User: A phenylalanine lies at the heart of this site on a protostome COX assembly mitochondrial protein. How does the starting nanobody meet it?

Target: MTESANTSKYADTTKGPLGLGDPNDTSLRKVELNVKIPQKMRDKARTEKCVELVKAFEECVRNNKFLFFMNCRAENKLMQECQGKWWNDEEFRKECTKEYLEERAEYRRTGITVIPNKLHR

Starting nanobody: QVQLVESGGGMVQPGGSLRLSCAASGFTFSDYDFSWVRRAPGKGPEWVSYINPAYDDRIYADSVKGRFTISRDNAKNTLYLQMNSLKPEDTALYYCARVDMDHESPQMYWGQGTQVTVSS

Here is the predicted structure of the unmutated complex.
């Protein structure tokens, strides 16, 4: 990010090749800062950074069924610690912000939203 | 002080749909894991589904996978269970449960339940 977030509030969102906004604009709106980028962070932590710990917890729940709340505490703790680590990592936040901006720029150029393979849980 | 109030049950024909709600109070809803549990007549509790407080991690029993969807709305302190393609075997009293795995002695707290009856 080269500029302060305050400049994004006044960006002209009607510009760009399809009227979807300027693909080269790097400013961020409040909803992007407070909702979309945090959501991307949670998704990436679960599917890329903590994937084995998430899988271990999910398997534990399936194997222990009703008793999971007694038998899967260790797996839950390890998964939560990993997800919390990445949630608090500023370099990870910057990485997710950069990726979000690249996806937004592509959308503004083409009108097409890329749908990742991690579509539903 | 923990209160969980289930609603949305009823009588429905096989193949039908219902959406259960669980209104929570007396604790910080967003901090806890939740589960749906059901009890068919004459049977013990059967785990149905689980959702954690972060990251949208949702797990289902094999018997309901693909037909039921658990969700939560933290702003409304409400847990949901969307039940599609209902079968007579789904007839049960459905409980919303708050799950506490953090304690030395892990606990599950449930409400009064809401009755789901699937019959032709």
């Amino acid at each position: 990010m080269t500029e302060s977030a305050n400049t994004s509030k006044y960006a002209d969102t009607t510009k760009g090749p399809l009227g979807l906004g300027d693909p080269n604009d790097t400013s961020l709106r409040k909803v992007e800062l407070n909702v979309k980028i945090p959501q991307k962070m949670r998704d990436k932590a679960r599917t890329e950074k903590c994937v084995e710990l998430v899988k271990a917890f999910e398997e534990c729940v399936r194997n222990n069924k009703f008793l999971f709340f007694m038998n899967c505490r260790a797996e839950n703790k390890l998964m939560q610690e990993c997800q919390g680590k990445w949630w608090n990592d500023e370099e990870f936040r910057k990485e997710c912000t950069k990726e979000y901006l690249e996806e937004r720029a592509e959308y503004r150029r083409t009108g097409i939203t890329v749908i990742p393979n991690k579509l539903h849980r | 002080q923990v209160q969980l109030v289930e609603s949305g049950g009823g009588m429905v024909q096989p193949g039908g749909s219902l959406r259960l709600s669980c209104a929570a109070s007396g604790f910080t809803f967003s901090d806890y894991d939740f589960s749906w549990v059901r009890r068919a007549p004459g049977k013990g509790p059967e785990w149905v589904s689980y959702i954690n407080p972060a990251y949208d991690d949702r797990i289902y029993a094999d018997s309901v996978k693909g037909r039921f969807t658990i969700s939560r709305d933290n702003a409304k302190n409400t847990l949901y269970l969307q039940m599609n393609s209902l079968k007579p075997e789904d007839t049960a009293l459905y409980y919303c449960a708050r799950v506490d795995m953090d304690h030395e002695s892990p606990q599950m707290y449930w409400g009064q339940g809401t009755q789901v009856t699937v019959s032709s």

Expert: Numbering each chain sequentially, that is target F68, surrounded by binder S35, W47, Y50, V99, M101 and M108. Nearby, target F66 rests against the nanobody's framework and target F69 against its CDR3 loop. All structures and outcomes here are computed, with nothing measured in an experiment. Each candidate mutates the running best nanobody, and only improvements carry forward.

User: What does S35R do?

Expert: It makes a far poorer predicted binder. The small CDR1 serine sits against target F68, and with arginine the complex has no reliable placement. A long, charged side chain probably fits badly beside that ring.

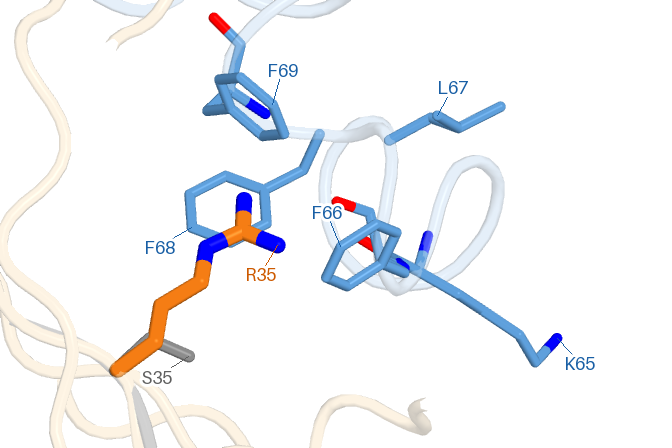
S35R on the earlier pose, with the old side chain gray, the new one orange and target residues, including F66, F68 and F69, blue. Each close-up shows one of several predicted models, with close polar atoms joined by dashes; the description keeps to bonds found in a majority of the models.

User: And M101I+P106G?

Expert: Predicted binding is much weaker. In CDR3, M101 touches target F57, F68, F69, R73 and N76, while P106 meets target F69, M70 and R73. No dependable complex emerges. Branching at 101 or added flexibility at 106 could disturb this packing.

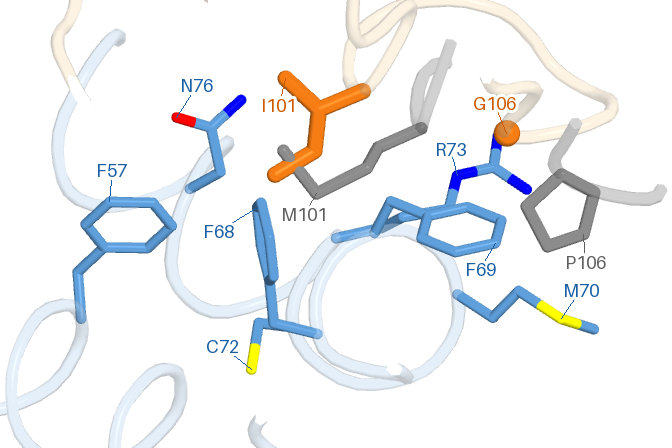
M101I+P106G near target F57, F68, F69, M70 and R73.

User: What about H103S?

Expert: This is a better predicted binder and becomes the running best. Both histidine and serine at this CDR3 position make a backbone hydrogen bond to target R73, so the contacts leave the gain unexplained.

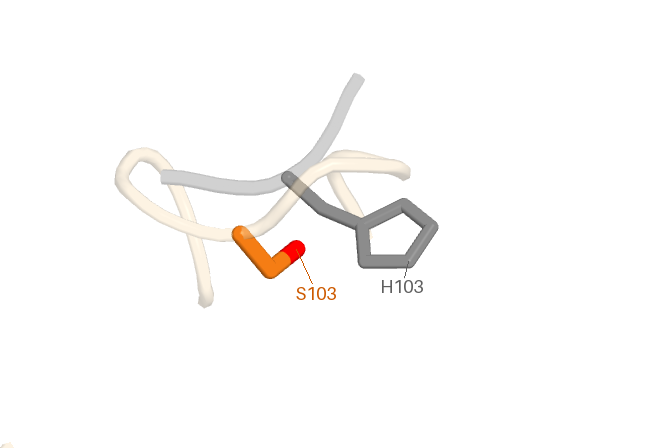
H103S, with no target residue close enough to draw.

User: How does Y55G+R58K fare?

Expert: It is a much poorer predicted binder, with no settled placement. Neither CDR2 residue steadily touches the target in the running best, so any effect may come through the loop's shape.

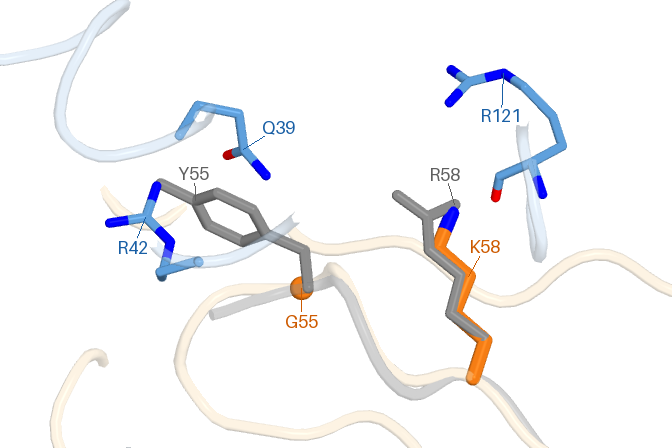
Y55G+R58K on the earlier pose, near target Q39, R42 and R121.

User: And D56R+Q107I?

Expert: Predicted binding is far weaker. In CDR2, D56 lies near the like-charged target D43 and makes a backbone hydrogen bond to target R46. Arginine bonds to target Q39 instead, while CDR3 position 107 grazes target F69 either way. Leaving target R46 may matter, but neither mutation is isolated.

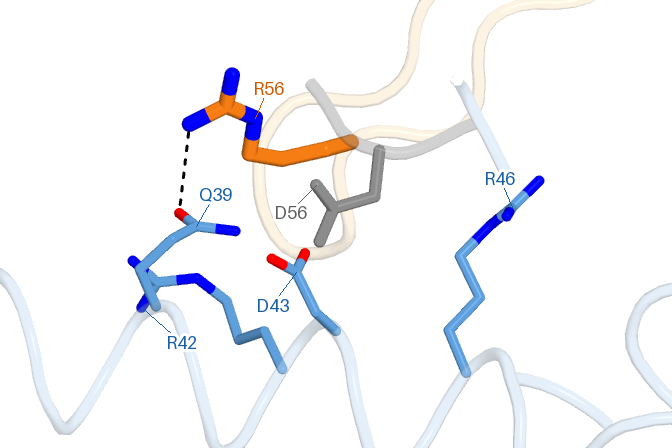
D56R beside target Q39, R42, D43 and R46.

User: What happens with D56Q+M101F?

Expert: The candidate is a poorer predicted binder. Q56 hydrogen-bonds to target D43 and leans on target R46, while F101 keeps methionine's partners and adds target R73, which M101 misses in the running best. These plausible contacts do not explain the loss.

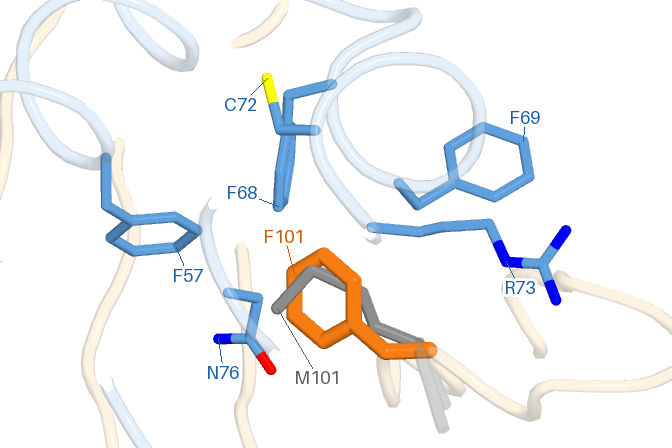
M101F among target F57, F68, F69, R73 and N76.

User: What of P106F+Q107F?

Expert: Predicted binding becomes much weaker. Binder P106 lies against target F69, M70 and R73, and binder Q107 skims the first of these. With two phenylalanines, no trustworthy arrangement appears, perhaps because CDR3 gains bulk while losing proline's rigidity.

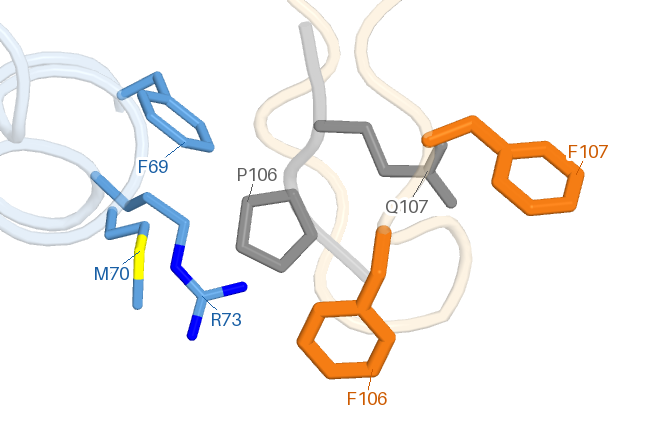
P106F+Q107F on the earlier pose, beside target F69, M70 and R73.

User: And F34M+D57I?

Expert: Predicted binding is stronger, and both mutations join the running best. CDR1 position 34 has no steady target contact before or after. In CDR2, D57 forms a salt bridge with target R46 but sits near the negative target E58. Isoleucine instead meets target M79, and binder D56 takes up the bridge. Trading repulsion for hydrophobic contact plausibly helps, though F34M may contribute.

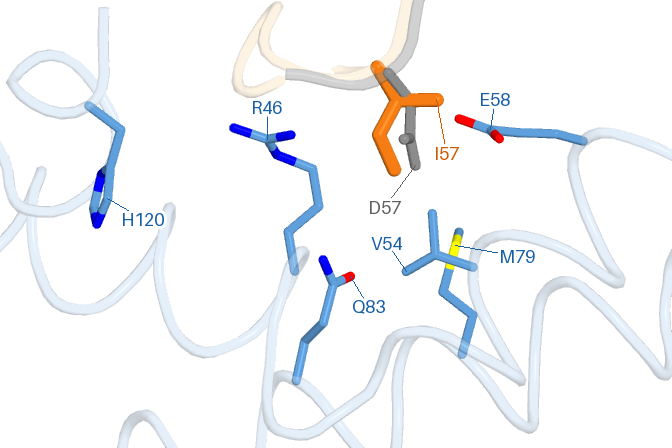
D57I near target R46, V54, E58 and M79.

User: How about D56Q+S103Q?

Expert: Predicted binding is about the same, so the running best stays. Q56 replaces the salt bridge with a backbone hydrogen bond to target R46 and also touches target R42. Q103 adds a hydrogen bond to target R73's backbone. Binder I57 reaches target V54, while binder D102 loses its bond to target N76. These changes may cancel.

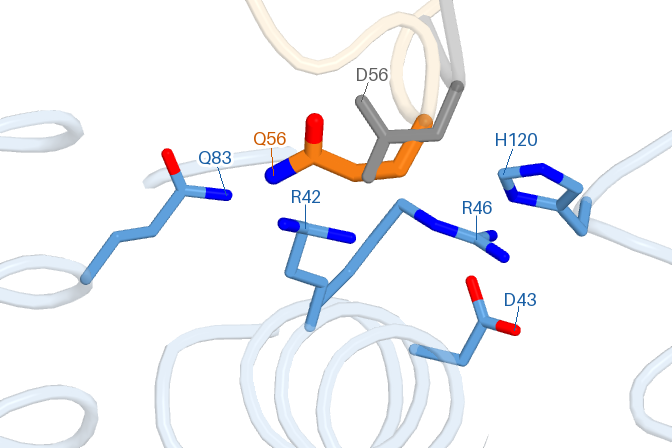
D56Q beside target R42, D43 and R46.

User: What does I57M+I59K do?

Expert: It gives a far poorer predicted binder, without a reliable pose. Binder I57 touches target M79, and its CDR2 neighbor I59 spans target F57, E58, V61 and R62. Lysine may put charge into a partly hydrophobic patch, although methionine could share the blame.

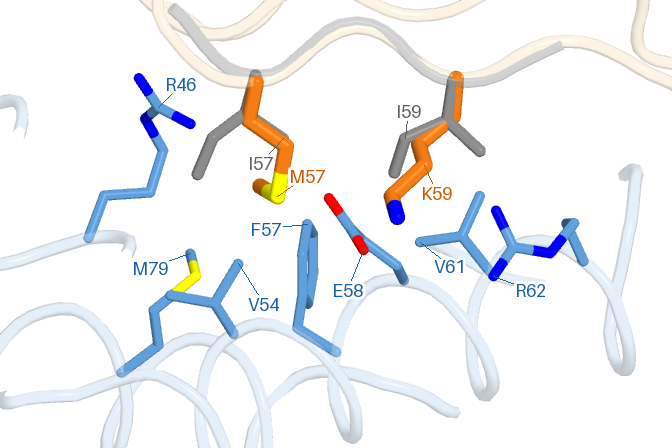
I57M+I59K on the earlier pose, near target F57, E58, V61, R62 and M79.

User: And Y55G alone?

Expert: It is a better predicted binder and the new running best. Neither side of the swap steadily contacts the target, and binder D102 loses its bond to target N76, so contacts offer no explanation. Glycine might let CDR2 relax. This casts suspicion on R58K in the earlier pair, though the background differs.

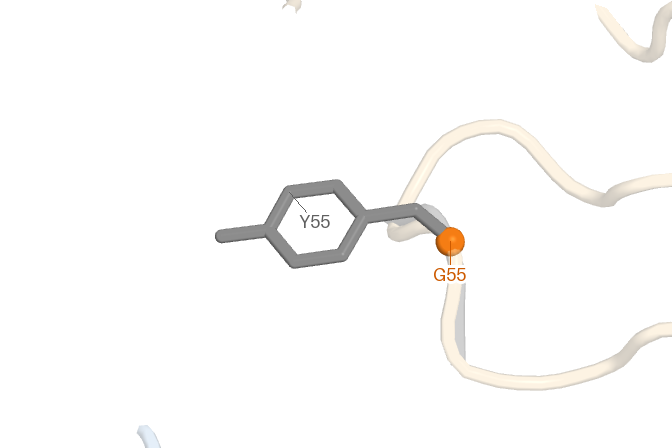
Y55G, with no target residue within drawing range.

User: What about D33S+S35W?

Expert: Predicted binding is far weaker. In CDR1, position 33 loses a faint touch on target N76, while W35 reaches target F66, F68 and F69. Binder M101 gains target C72 and binder M108 gains target F66, but binder V99 and M108 both lose target F68. Tryptophan may be displacing CDR3 from the central ring.

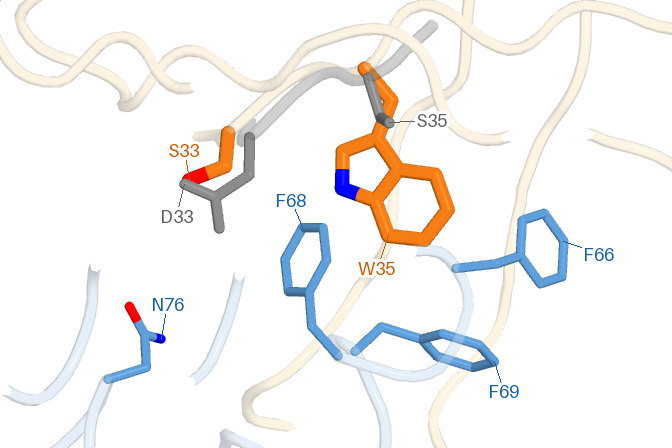
D33S+S35W near target F66, F68, F69 and N76.

User: And S35Y+Y50I?

Expert: This candidate is a much poorer predicted binder, with no convincing placement. Binder S35 and CDR2's Y50 both touch target F68, and the tyrosine also meets target F57. Adding one ring and removing another probably distorts their shared pocket.

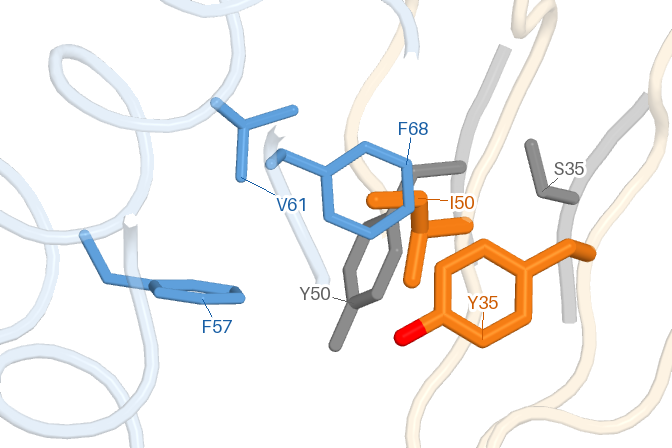
S35Y+Y50I beside target F57, V61 and F68.

User: What does S35Y do by itself?

Expert: Predicted binding is again far weaker. Tyrosine still touches target F68, but binder W47 trades target F66 for target R62, binder D56 loses packing against target R46, and binder M101 loses target R73. As with arginine and tryptophan, the likely trouble is size.

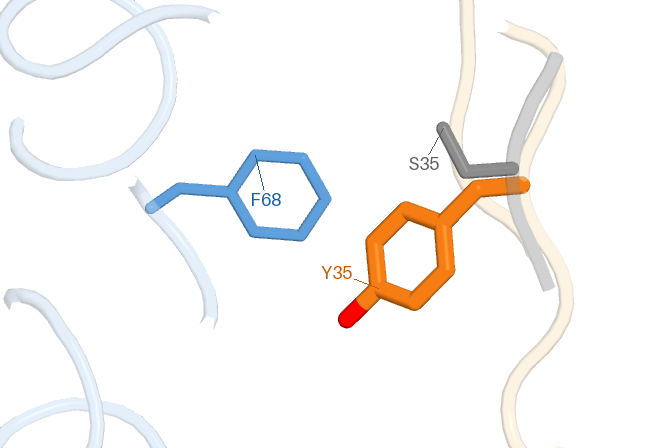
S35Y next to target F68.

User: How does D56S+Q107K fare?

Expert: It is a poorer predicted binder. Serine exchanges the salt bridge and packing with target R46 for a backbone hydrogen bond, and K107 still only brushes target F69. Binder I57 gains target V54, but binder S35 loses target F68. Either mutation could be responsible.

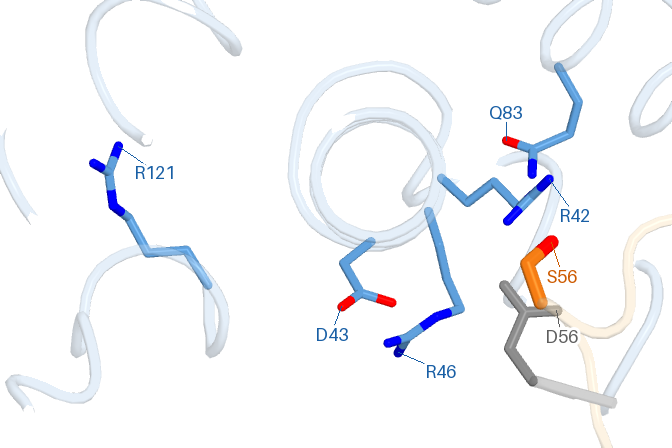
D56S near target R42, D43 and R46.

User: And D56W?

Expert: Predicted binding is much weaker. Tryptophan lies against target R42 and Q83, abandoning target R46. Losing that partner, as D56R also does, seems to outweigh any relief from repulsion by target D43.

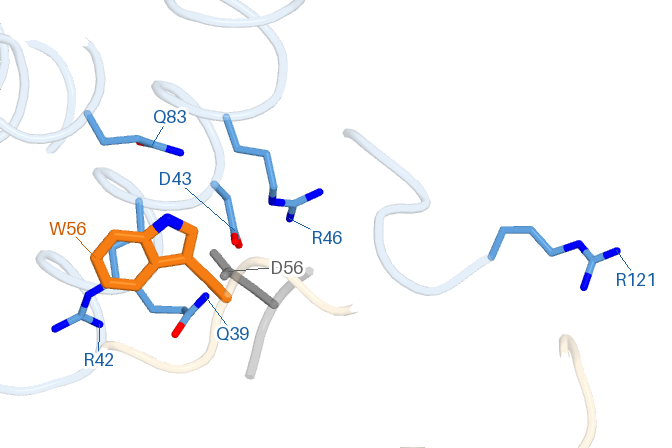
D56W among target R42, D43, R46 and Q83.

User: What about D31S+Q107S?

Expert: Predicted binding is essentially unchanged, and neither mutation is kept. CDR1 position 31 makes no steady contact either way, and position 107 still grazes target F69, suggesting both are peripheral.

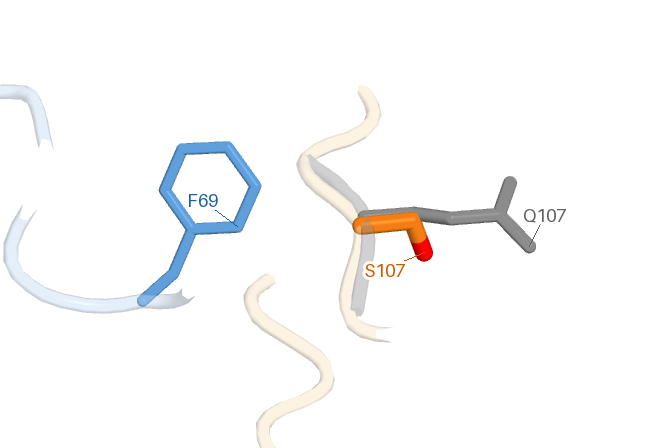
Q107S beside target F69.

User: Which design is best overall?

Expert: The one carrying F34M+Y55G+D57I+H103S, a far better predicted binder than the start, with a confidently modelled interface.

Its sequence: QVQLVESGGGMVQPGGSLRLSCAASGFTFSDYDMSWVRRAPGKGPEWVSYINPAGDIRIYADSVKGRFTISRDNAKNTLYLQMNSLKPEDTALYYCARVDMDSESPQMYWGQGTQVTVSS

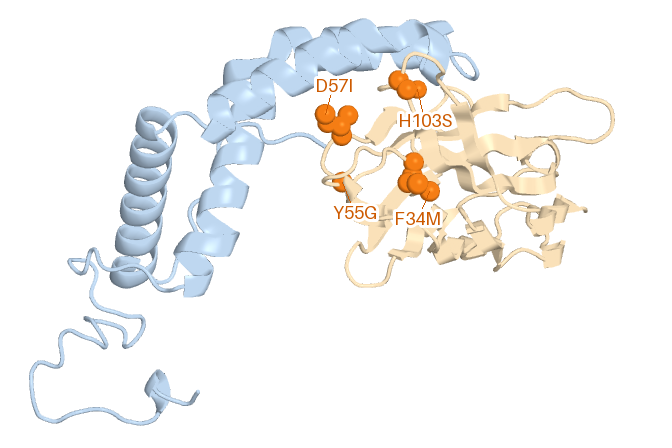
The whole final complex, with the target pale blue, the binder pale orange and side chains that differ from the start as orange spheres.

User: What does this target want from a binder?

Expert: The predictions favor a close, hydrophobic fit around target F66, F68 and F69. The binder's framework V37, P45, W47 and W110 cover the first, while its Y50, V99, M101, P106 and M108 gather around the other two. Binder position 35 does best as a small serine.

In CDR2, they favor glycine at 55, isoleucines at 57 and 59, and a residue at 56 that stays against target R46, such as aspartate or possibly glutamine. In CDR3, serine is preferred to histidine at 103.

Avoid bulk at binder position 35 and tryptophan at 56. Arginine at 56, lysine at 58 or 59, and replacements for binder Y50, M101 or P106 also accompany weaker predicted binding, though that evidence comes only from paired mutations.